# Fitting an antibody Fv to a lysine-rich sheet edge on peptide deformylase

This site on peptide deformylase posed an awkward chemical problem: its β-strands were crowded with lysines, interspersed with a few hydrophobic side chains and exposed backbone groups. A lysine has a charged tip on a flexible, greasy stem, so a binder can pair with the charge or lie along the stem, but pays for burying the tip without a partner.

Target sequence: MIKTLIPCYDALLHTKVQKCSYNLDRSKISYRLHENMYHYNGIGLSANQIGINERVFVMISDLDTQETITCFNPKILKYSKDTVVMEEGCLSYPDVYLDVSRPESVVVKYEDEGKKVHKVKLEGLAARVFQHEYDHMEGIDFSQRANVAINTSKELTLN

Starting Fv: VH: EVQLVESGGGLVQPGRSLRLSCAASGFTFSSPEDHWARQVPGKGLEWVSGIDISVNLEEYADSVKGRFAMSRDNAKNSLYLEMNSLRTEDTALYYCAKTIPEDEEDDDLTMSVWGQGTTVTVSS VL: DIQMTQSPSSLSASVGDRVTITCRASQSVRDQLSWYQQKPGKAPKLLINSASNLQSGVPPWFSGSGSGTDFTLTISSLQPEDFATYYCQQGLRSDYTFGQGTKVEIK

Backbone model:
Amino acid sequence: MIKTLIPCYDALLHTKVQKCSYNLDRSKISYRLHENMYHYNGIGLSANQIGINERVFVMISDLDTQETITCFNPKILKYSKDTVVMEEGCLSYPDVYLDVSRPESVVVKYEDEGKKVHKVKLEGLAARVFQHEYDHMEGIDFSQRANVAINTSKELTLN
Amino acid sequence: EVQLVESGGGLVQPGRSLRLSCAASGFTFSSPEDHWARQVPGKGLEWVSGIDISVNLEEYADSVKGRFAMSRDNAKNSLYLEMNSLRTEDTALYYCAKTIPEDEEDDDLTMSVWGQGTTVTVSS
Amino acid sequence: DIQMTQSPSSLSASVGDRVTITCRASQSVRDQLSWYQQKPGKAPKLLINSASNLQSGVPPWFSGSGSGTDFTLTISSLQPEDFATYYCQQGLRSDYTFGQGTKVEIK
């Protein structure tokens, strides 16, 4: 079922999301996140962006293969010291694109649908998307991360 | 109880190489993270390098990147620091340290156990 | 690199005094902040991890507080054995930056 994106000023997008409910149907929410991500042409989508107060997001993990991961109870354990600037957009801020400086790699921890824990190093676009979606779980939007500069170049939308 | 003992320090000329070793004993290597730090006598602590084998991560301070290489040998329960192209500013007491989580859910990256250090002097 | 700035760089205090040492990060480190004690000629000893978690065997007159960028180590009643240099360290960024240290001298 396609959901309306909640407004960028809604408190749900600006409040830290707590750990997933014990009895959450993980397969159902993962399916819901996928269908909404594809519908809105995003490369990531956080549950709170579609009005679901659960600590989970979906993302494309490899643009070439279009593989996805659904990350439950995500945590960033470590940020690289080196940063890179990339243009980001956000589905909750239509037609807004900002240059955002973020660490180029991260070590992350997340649960899959079966509650299995993964610890992985992400680099490049996957690291960028994970950090963007993780910030939604912390109630932080990409404008808070941006160095204030308006980029007129076309770039991929990051959610 | 985990104990760490560094060795391999000494006096070397600038431009030369040295290999430091850190032998661990007691309960070992439940944590994948290990570190080297250094301290110039009378000065503060400086992080040098770290390794997390669970995600193939090696990180180095800018001052040593490209010159130092850290490794771990699980069979020998040992850490190594290969120091190449040594400079006088690398003169310090070198410590190895280990991150040991207090429980399984502890994701904090703390240097819980330290060795006593081995001295490296780089001088003409 | 994340810069970790400690204040003061040194202080003198009497036994029984309340001592407060601050550590400021140049950007948020969440709660990933550790405090170490180092006595002359000895390796550092971990006192506090995660900003406020007192390590086993550390005296109860030590405490830590703070999150984000501003952190405090408090010695509520300074003892003669607490003469040492104290360091903060962030563990969130992979440069693992130490503060510059605070030397505590007993009068």

All structures and binding effects here came from computation rather than measurement. H: and L: mark the binder's heavy and light chains, numbered sequentially rather than by an antibody scheme. Unprefixed residues belong to the target.

In the starting model, H:E33 paired with K78, H:D52 with K119, H:D62 with K81, and H:D107 with K75 and K109. H:V55 sat against V107, K119 and V120, while CDR-L3 hydrogen-bonded backbone to backbone with Y79. Each mutant was built on the working design, meaning the best so far.

## H:D52->Q/H:L109->I/L:L92->R/L:D95->G

Relative to the starting Fv, this mutant was predicted to be highly detrimental to binding and was dropped. H:D52 had paired with K119, L:L92 had lain against Y79 and L:D95 against K81, while H:L109 had no stable partner. No reliable pose emerged, but removing two acids and adding an arginine plausibly suited the positive surface poorly.

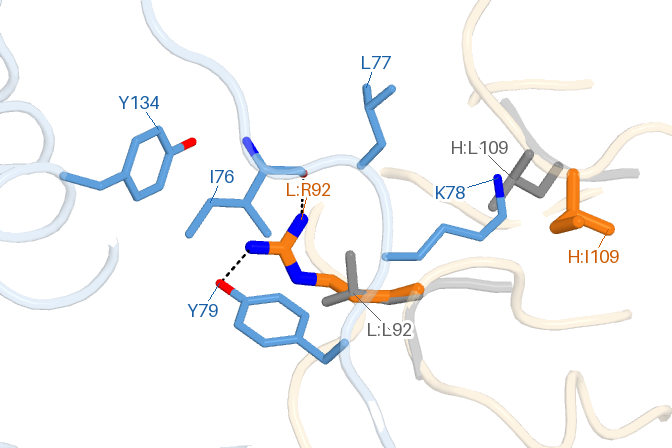
L:L92->R and H:L109->I near L77, K78 and Y79, with old side chains gray, new ones orange and target residues blue. In every panel, a dashed line is a polar contact in that particular model; the description keeps to bonds found in a majority of the models.

## H:L57->P/L:R30->N/L:Y96->H

When these substitutions were introduced, predicted binding weakened, and the working design stood. Proline lost the leucine's contact with K121, asparagine lost the arginine's hydrogen bonds to Y134 and the I76 backbone, and histidine only grazed K78, where tyrosine had packed. H:D52 and H:S54 also released K119, suggesting that proline disturbed CDR-H2. New K81 contacts from H:W47 and H:E59 did not compensate.

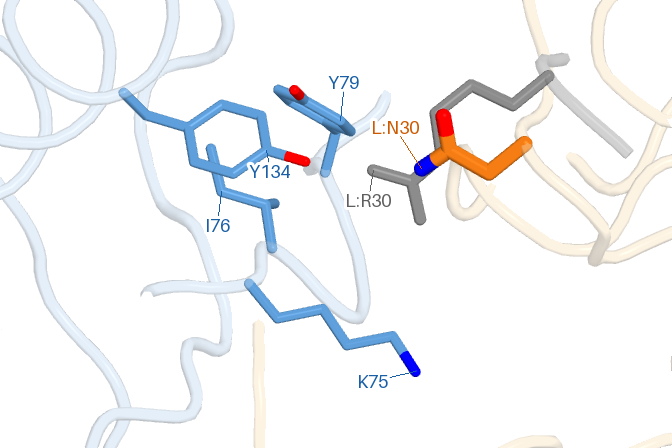
L:R30->N beside I76, Y79 and Y134.

## L:R30->L/L:L92->A/L:S94->Y/L:D95->Q

The computed affinity of this variant came out about even, and it was not adopted. L:L30 traded hydrogen bonds for packing against I76 and Y79, and L:A92 kept the backbone bond to Y79, but L:Y94 and L:Q95 disengaged. The pose shifted, breaking the H:D62 bridge to K81 while pairing H:E33 with K119 and L:D31 with K75. Gains and losses apparently cancelled.

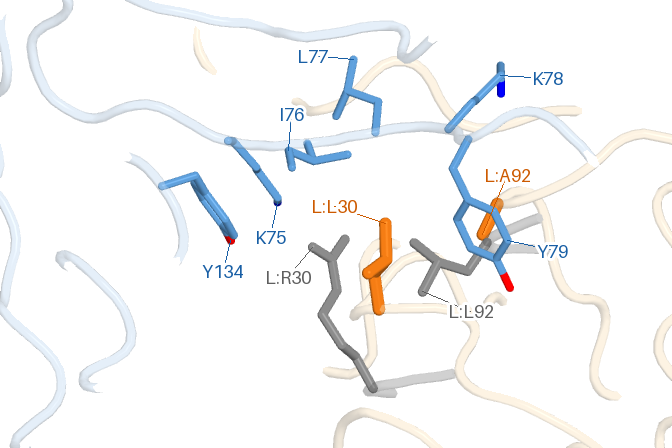
L:R30->L and L:L92->A near I76, L77 and Y79.

## H:E33->T/H:D52->Y/H:V55->G/L:R30->F

The predicted effect was strongly unfavorable, so the mutant was discarded. It removed the acids facing K78 and K119, the valine covering V107, and the arginine bonded to I76 and Y134. With no dependable pose, the lost charge pairing could not be separated from the lost packing.

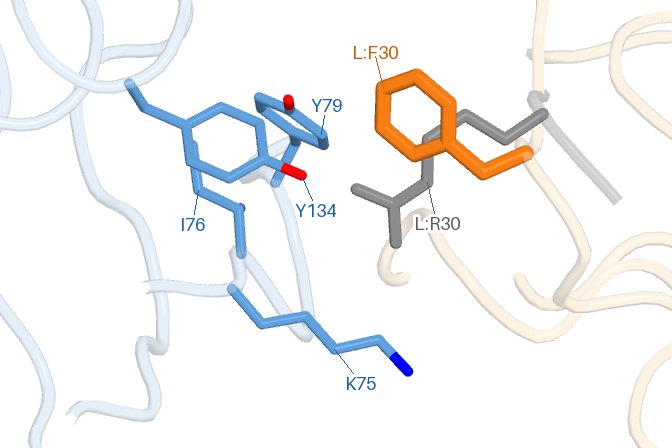
L:R30->F beside K75, I76, Y79 and Y134.

## H:E33->D/H:D107->F/L:R30->W/L:S94->W

This set was expected to be very damaging to binding and was left behind. H:F107 could not replace the salt bridges to K75 and K109, and H:D33 had less reach toward K78. Bulky tryptophans displaced hydrogen-bonding residues near I76 and Y79. Any of these may have mattered, as the model could not place the Fv with confidence.

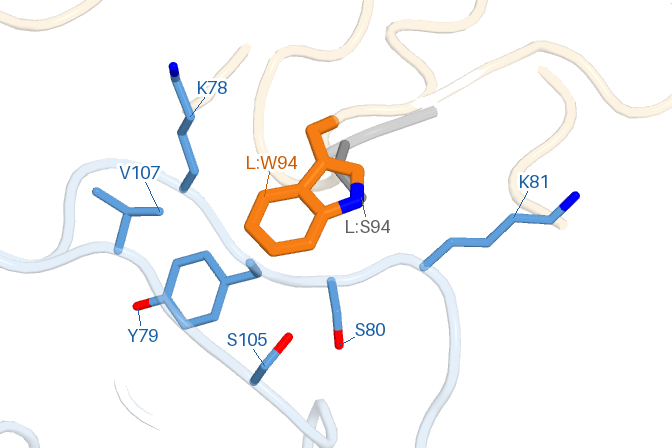
L:S94->W near K78, Y79, S80 and K81.

## H:L57->V/L:R93->D/L:Y96->S

With these substitutions in place, modelled binding weakened, and none was kept. H:V57 still reached K121, but L:D93 and L:S96 only brushed the Y79 and K78 side chains their predecessors had rested on, and H:S54 lost its bond to K119. Extra negative charge apparently could not make up for lost packing.

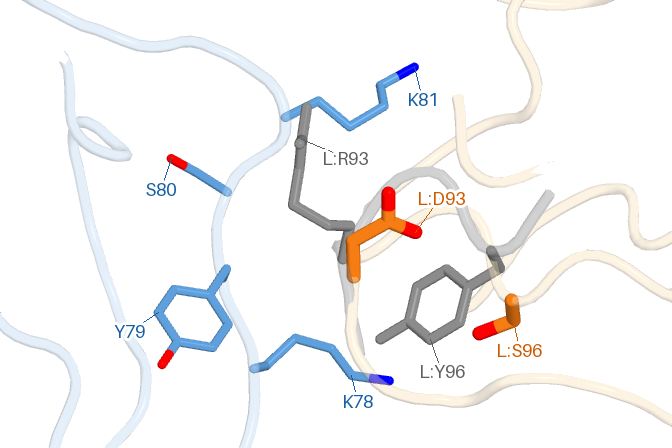
L:R93->D and L:Y96->S along K78, Y79, S80 and K81.

## H:S54->E/H:L109->N/L:L92->M/L:D95->E

Predicted affinity came out ahead, and this mutant became the working design. H:E54 turned a hydrogen bond to K119 into a salt bridge with packing, and L:E95 formed a salt bridge with K81, which aspartate had merely leaned on. Glutamate's length probably helped in both places. H:N109 newly touched K78, while L:M92 preserved the Y79 contacts. In exchange, packing loosened between H:D107 and K75 and between L:Y96 and K78, and L:S94 lost its bond to the K81 backbone.

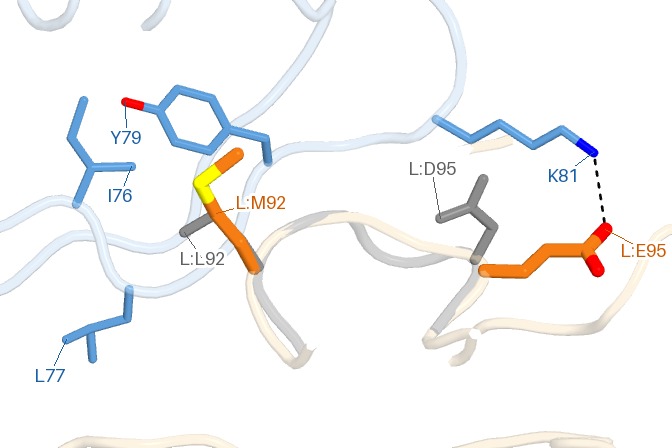
L:L92->M and L:D95->E near Y79 and K81.

## H:L57->Y/L:G91->Y/L:M92->V

The computed effect was strongly unfavorable, leaving the working design unchanged. H:Y57 lay against K78 instead of K121, L:Y91 hardly reached L77, just like the glycine, and L:V92 kept the Y79 contacts. L:R93 lost a bond to the S80 backbone as L:Q32 gained one to that of L77. These modest changes did not explain so large a drop.

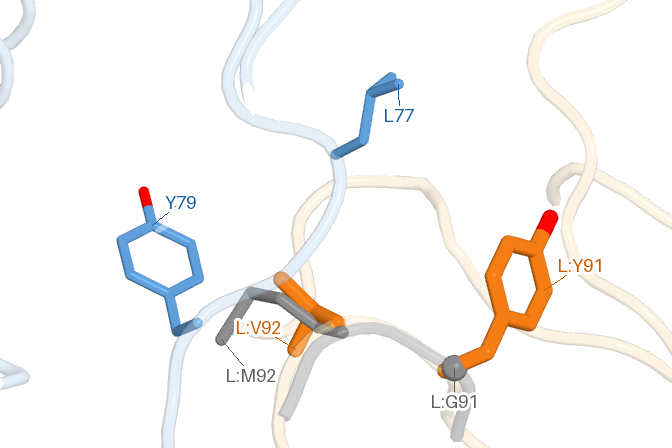
L:M92->V and L:G91->Y beside L77 and Y79.

## H:E33->D/H:V55->F/L:R30->N/L:S94->R

Relative to the working design, this mutant was predicted to be severely detrimental and was dropped. No trustworthy pose was found. Phenylalanine may have been too large for the valine's place against V107, K119 and V120, and L:R94 brought positive charge toward K78 and K81. The acid facing K78 and the side chain at L:30 were also shortened.

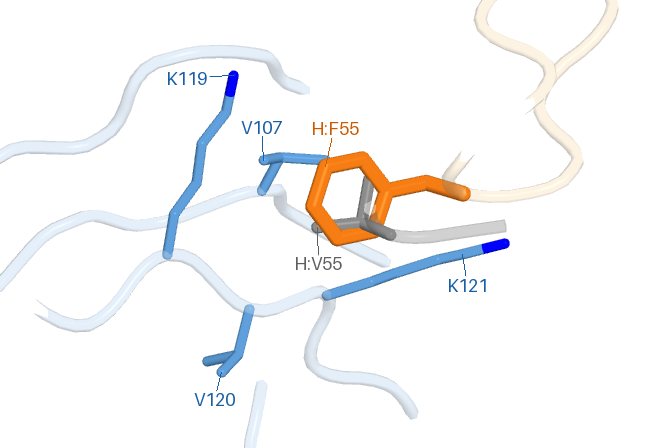
H:V55->F against V107, K119, V120 and K121.

## H:E33->D/H:E54->V/H:V55->I

When these substitutions went in, predicted binding fell sharply, and they were not retained. H:V54 removed an acid paired with K119, H:D33 shortened the one paired with K78, and H:I55 added bulk beside V107. No clear pose remained to show the cause, so even the two conservative-looking swaps could not be assumed harmless.

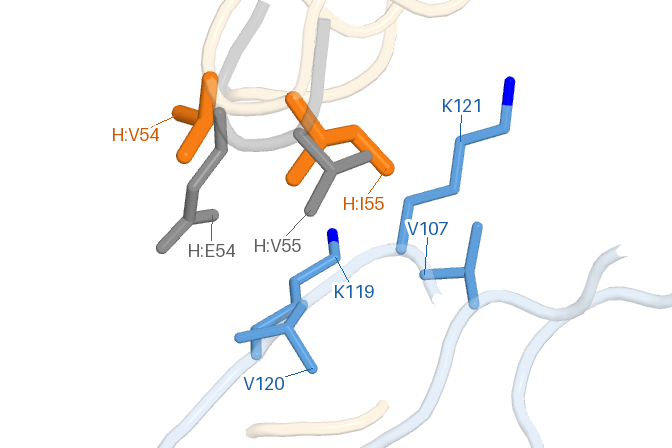
H:V55->I and H:E54->V near V107, K119 and V120.

## H:L57->F/H:D107->W/L:Y96->F

This variant's modelled affinity came out behind, so it was set aside. H:W107 still touched L77 but gave up the salt bridges to K75 and K109. H:F57 moved from K121 to K78 and V107, and L:F96 sat more closely against K78. Despite new pairings elsewhere, including H:D52 with K78 and H:K65 with D82, aromatic packing seemed a poor trade for the aspartate.

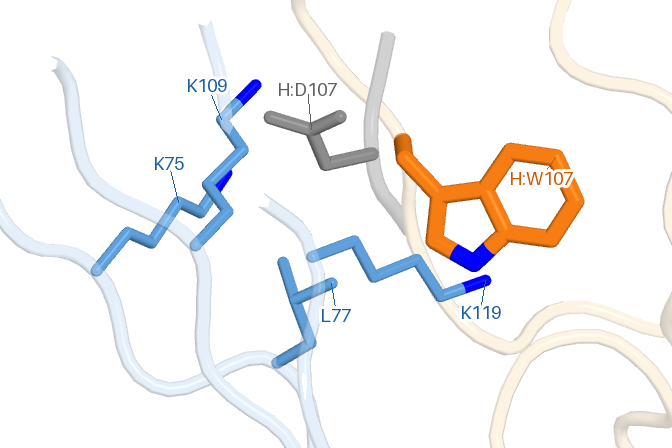
H:D107->W among K75, L77 and K109.

## H:P32->F/H:D52->R/H:E54->N/L:S94->D

The expected effect on binding was strongly unfavorable, and the working design stayed. Both acids holding K119 disappeared, one becoming a positive arginine, so repulsion was a reasonable suspect. H:P32 had only skimmed K119, and L:S94 had bonded to Y79 through its backbone. Without a settled pose, their share remained unknown.

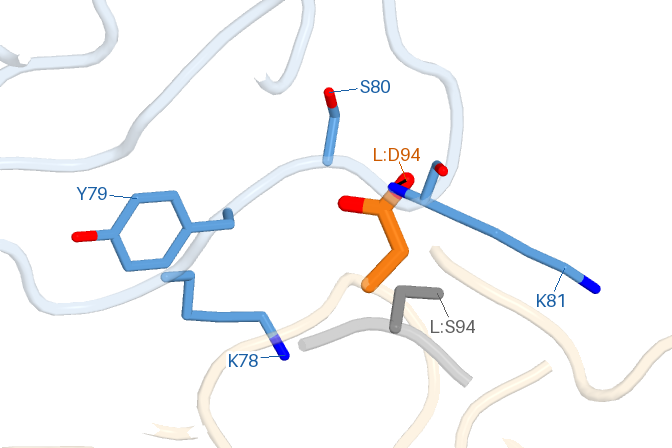
L:S94->D near K78, Y79, S80 and K81.

## L:M92->F/L:R93->L/L:S94->T

This set was predicted to be beneficial for binding and was carried forward as the working design. L:F92 and L:T94 kept the backbone bonds to Y79, with phenylalanine lying against that tyrosine and threonine adding contact with K78. L:L93 gave up the arginine's bond to the S80 backbone but covered K81 as well as Y79. Elsewhere, H:N109 gained a bond to the L77 backbone and L:E95 settled against K81, although L:R30 released Y134 and H:K65 approached the like-charged K81. Broader nonpolar contact and less positive charge in the loop probably outweighed those costs.

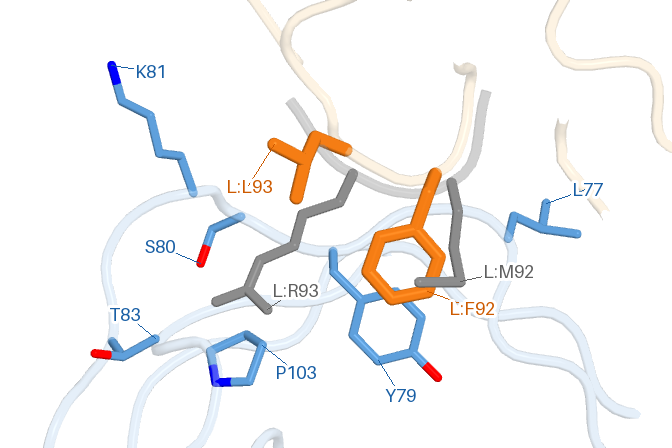
L:R93->L and L:M92->F near Y79, S80 and K81.

## H:N109->L/H:T110->S/L:R30->S/L:F92->I

Once these substitutions were introduced, computed binding weakened, and they were dropped. H:L109 still touched K78, but its side chain could not hydrogen-bond to the L77 backbone. L:S30 lost the arginine's bond and packing with Y79. Those losses were the likelier causes, since L:I92 kept its Y79 contacts and H:110 had no lasting partner in either form.

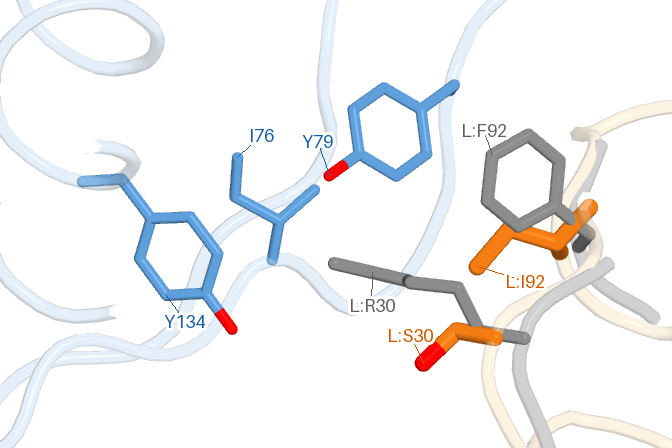
L:F92->I and L:R30->S beside I76, Y79 and Y134.

## H:P32->S/L:F92->M/L:L93->P

Set against the working design, predicted affinity came out far behind, and the mutant was rejected. L:M92 touched Y79 without the backbone bond, and L:P93 rested on S80 instead of Y79 and K81. Methionine had supported that bond earlier, which pointed to proline distorting the loop. H:S32 remained marginal at K119, while H:L57 left K121 and H:D107 lost its bridge to K109.

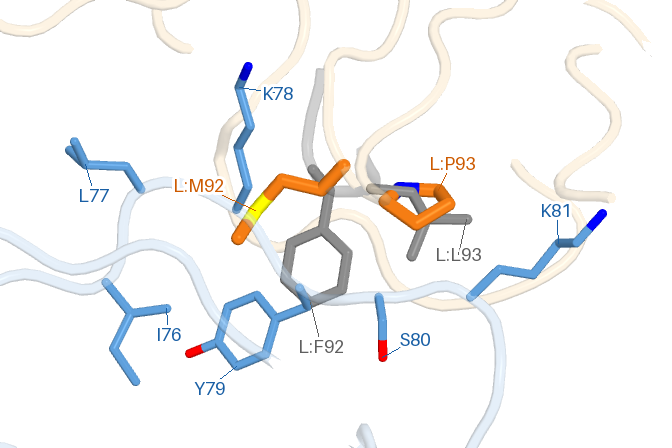
L:L93->P and L:F92->M along K78, Y79, S80 and K81.

## H:V55->M/L:E95->W/L:Y96->Q

The modelled effect was strongly unfavorable, and nothing was kept. Tryptophan removed an acid paired with K81, glutamine replaced a tyrosine that had both packed against and hydrogen-bonded to K78, and methionine may have crowded the valine's patch at V107. No convincing pose was available to distinguish these causes.

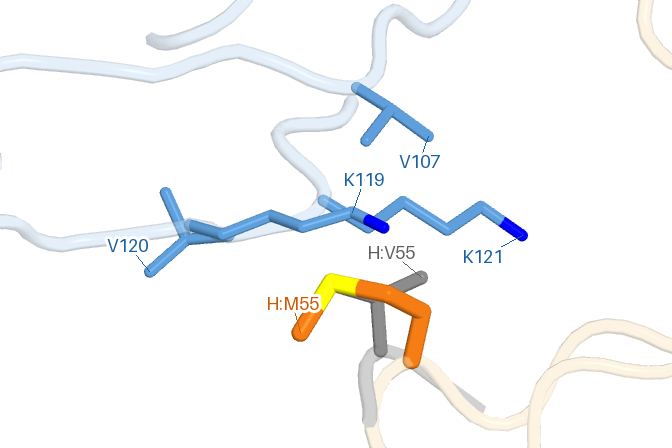
H:V55->M against V107, K119, V120 and K121.

## The resulting Fv and what the target wanted

The best design overall carried H:S54->E/H:L109->N/L:L92->F/L:R93->L/L:S94->T/L:D95->E. It was predicted to bind far better than the start, with a confidently modelled interface.

Final Fv: VH: EVQLVESGGGLVQPGRSLRLSCAASGFTFSSPEDHWARQVPGKGLEWVSGIDIEVNLEEYADSVKGRFAMSRDNAKNSLYLEMNSLRTEDTALYYCAKTIPEDEEDDDNTMSVWGQGTTVTVSS VL: DIQMTQSPSSLSASVGDRVTITCRASQSVRDQLSWYQQKPGKAPKLLINSASNLQSGVPPWFSGSGSGTDFTLTISSLQPEDFATYYCQQGFLTEYTFGQGTKVEIK

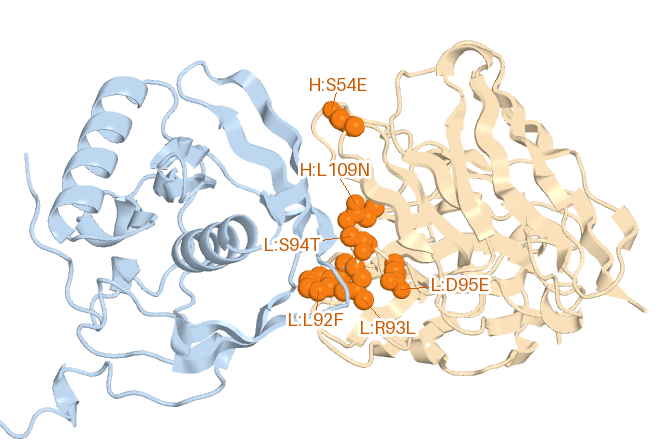
The whole final complex, with the target pale blue, the binder pale orange and side chains that differ from the start as orange spheres.

The predictions favored acids positioned to reach the lysine tips: H:E33 for K78, H:D52 and H:E54 for K119, H:D107 for K75 and K109, and H:D62 and L:E95 for K81. Beside them, they favored compact aliphatic packing from H:V55 and H:L57. Every mutant that altered H:E33, H:D52 or H:V55 lacked a reliable pose, although no substitution was tested alone.

Along the sheet edge, the models preferred intact backbone bonds from L:92 and L:94 to Y79. Several side chains at L:92 preserved that pairing, and the best combination was L:F92, L:L93 and L:T94. Around it, H:N109, L:R30 and L:Y96 each supplied both packing and hydrogen bonding.

The combinations that fared poorly argued against removing or shortening paired acids, adding arginine near the lysines, resizing H:V55, shrinking L:Y96, or putting proline at H:57 or L:93.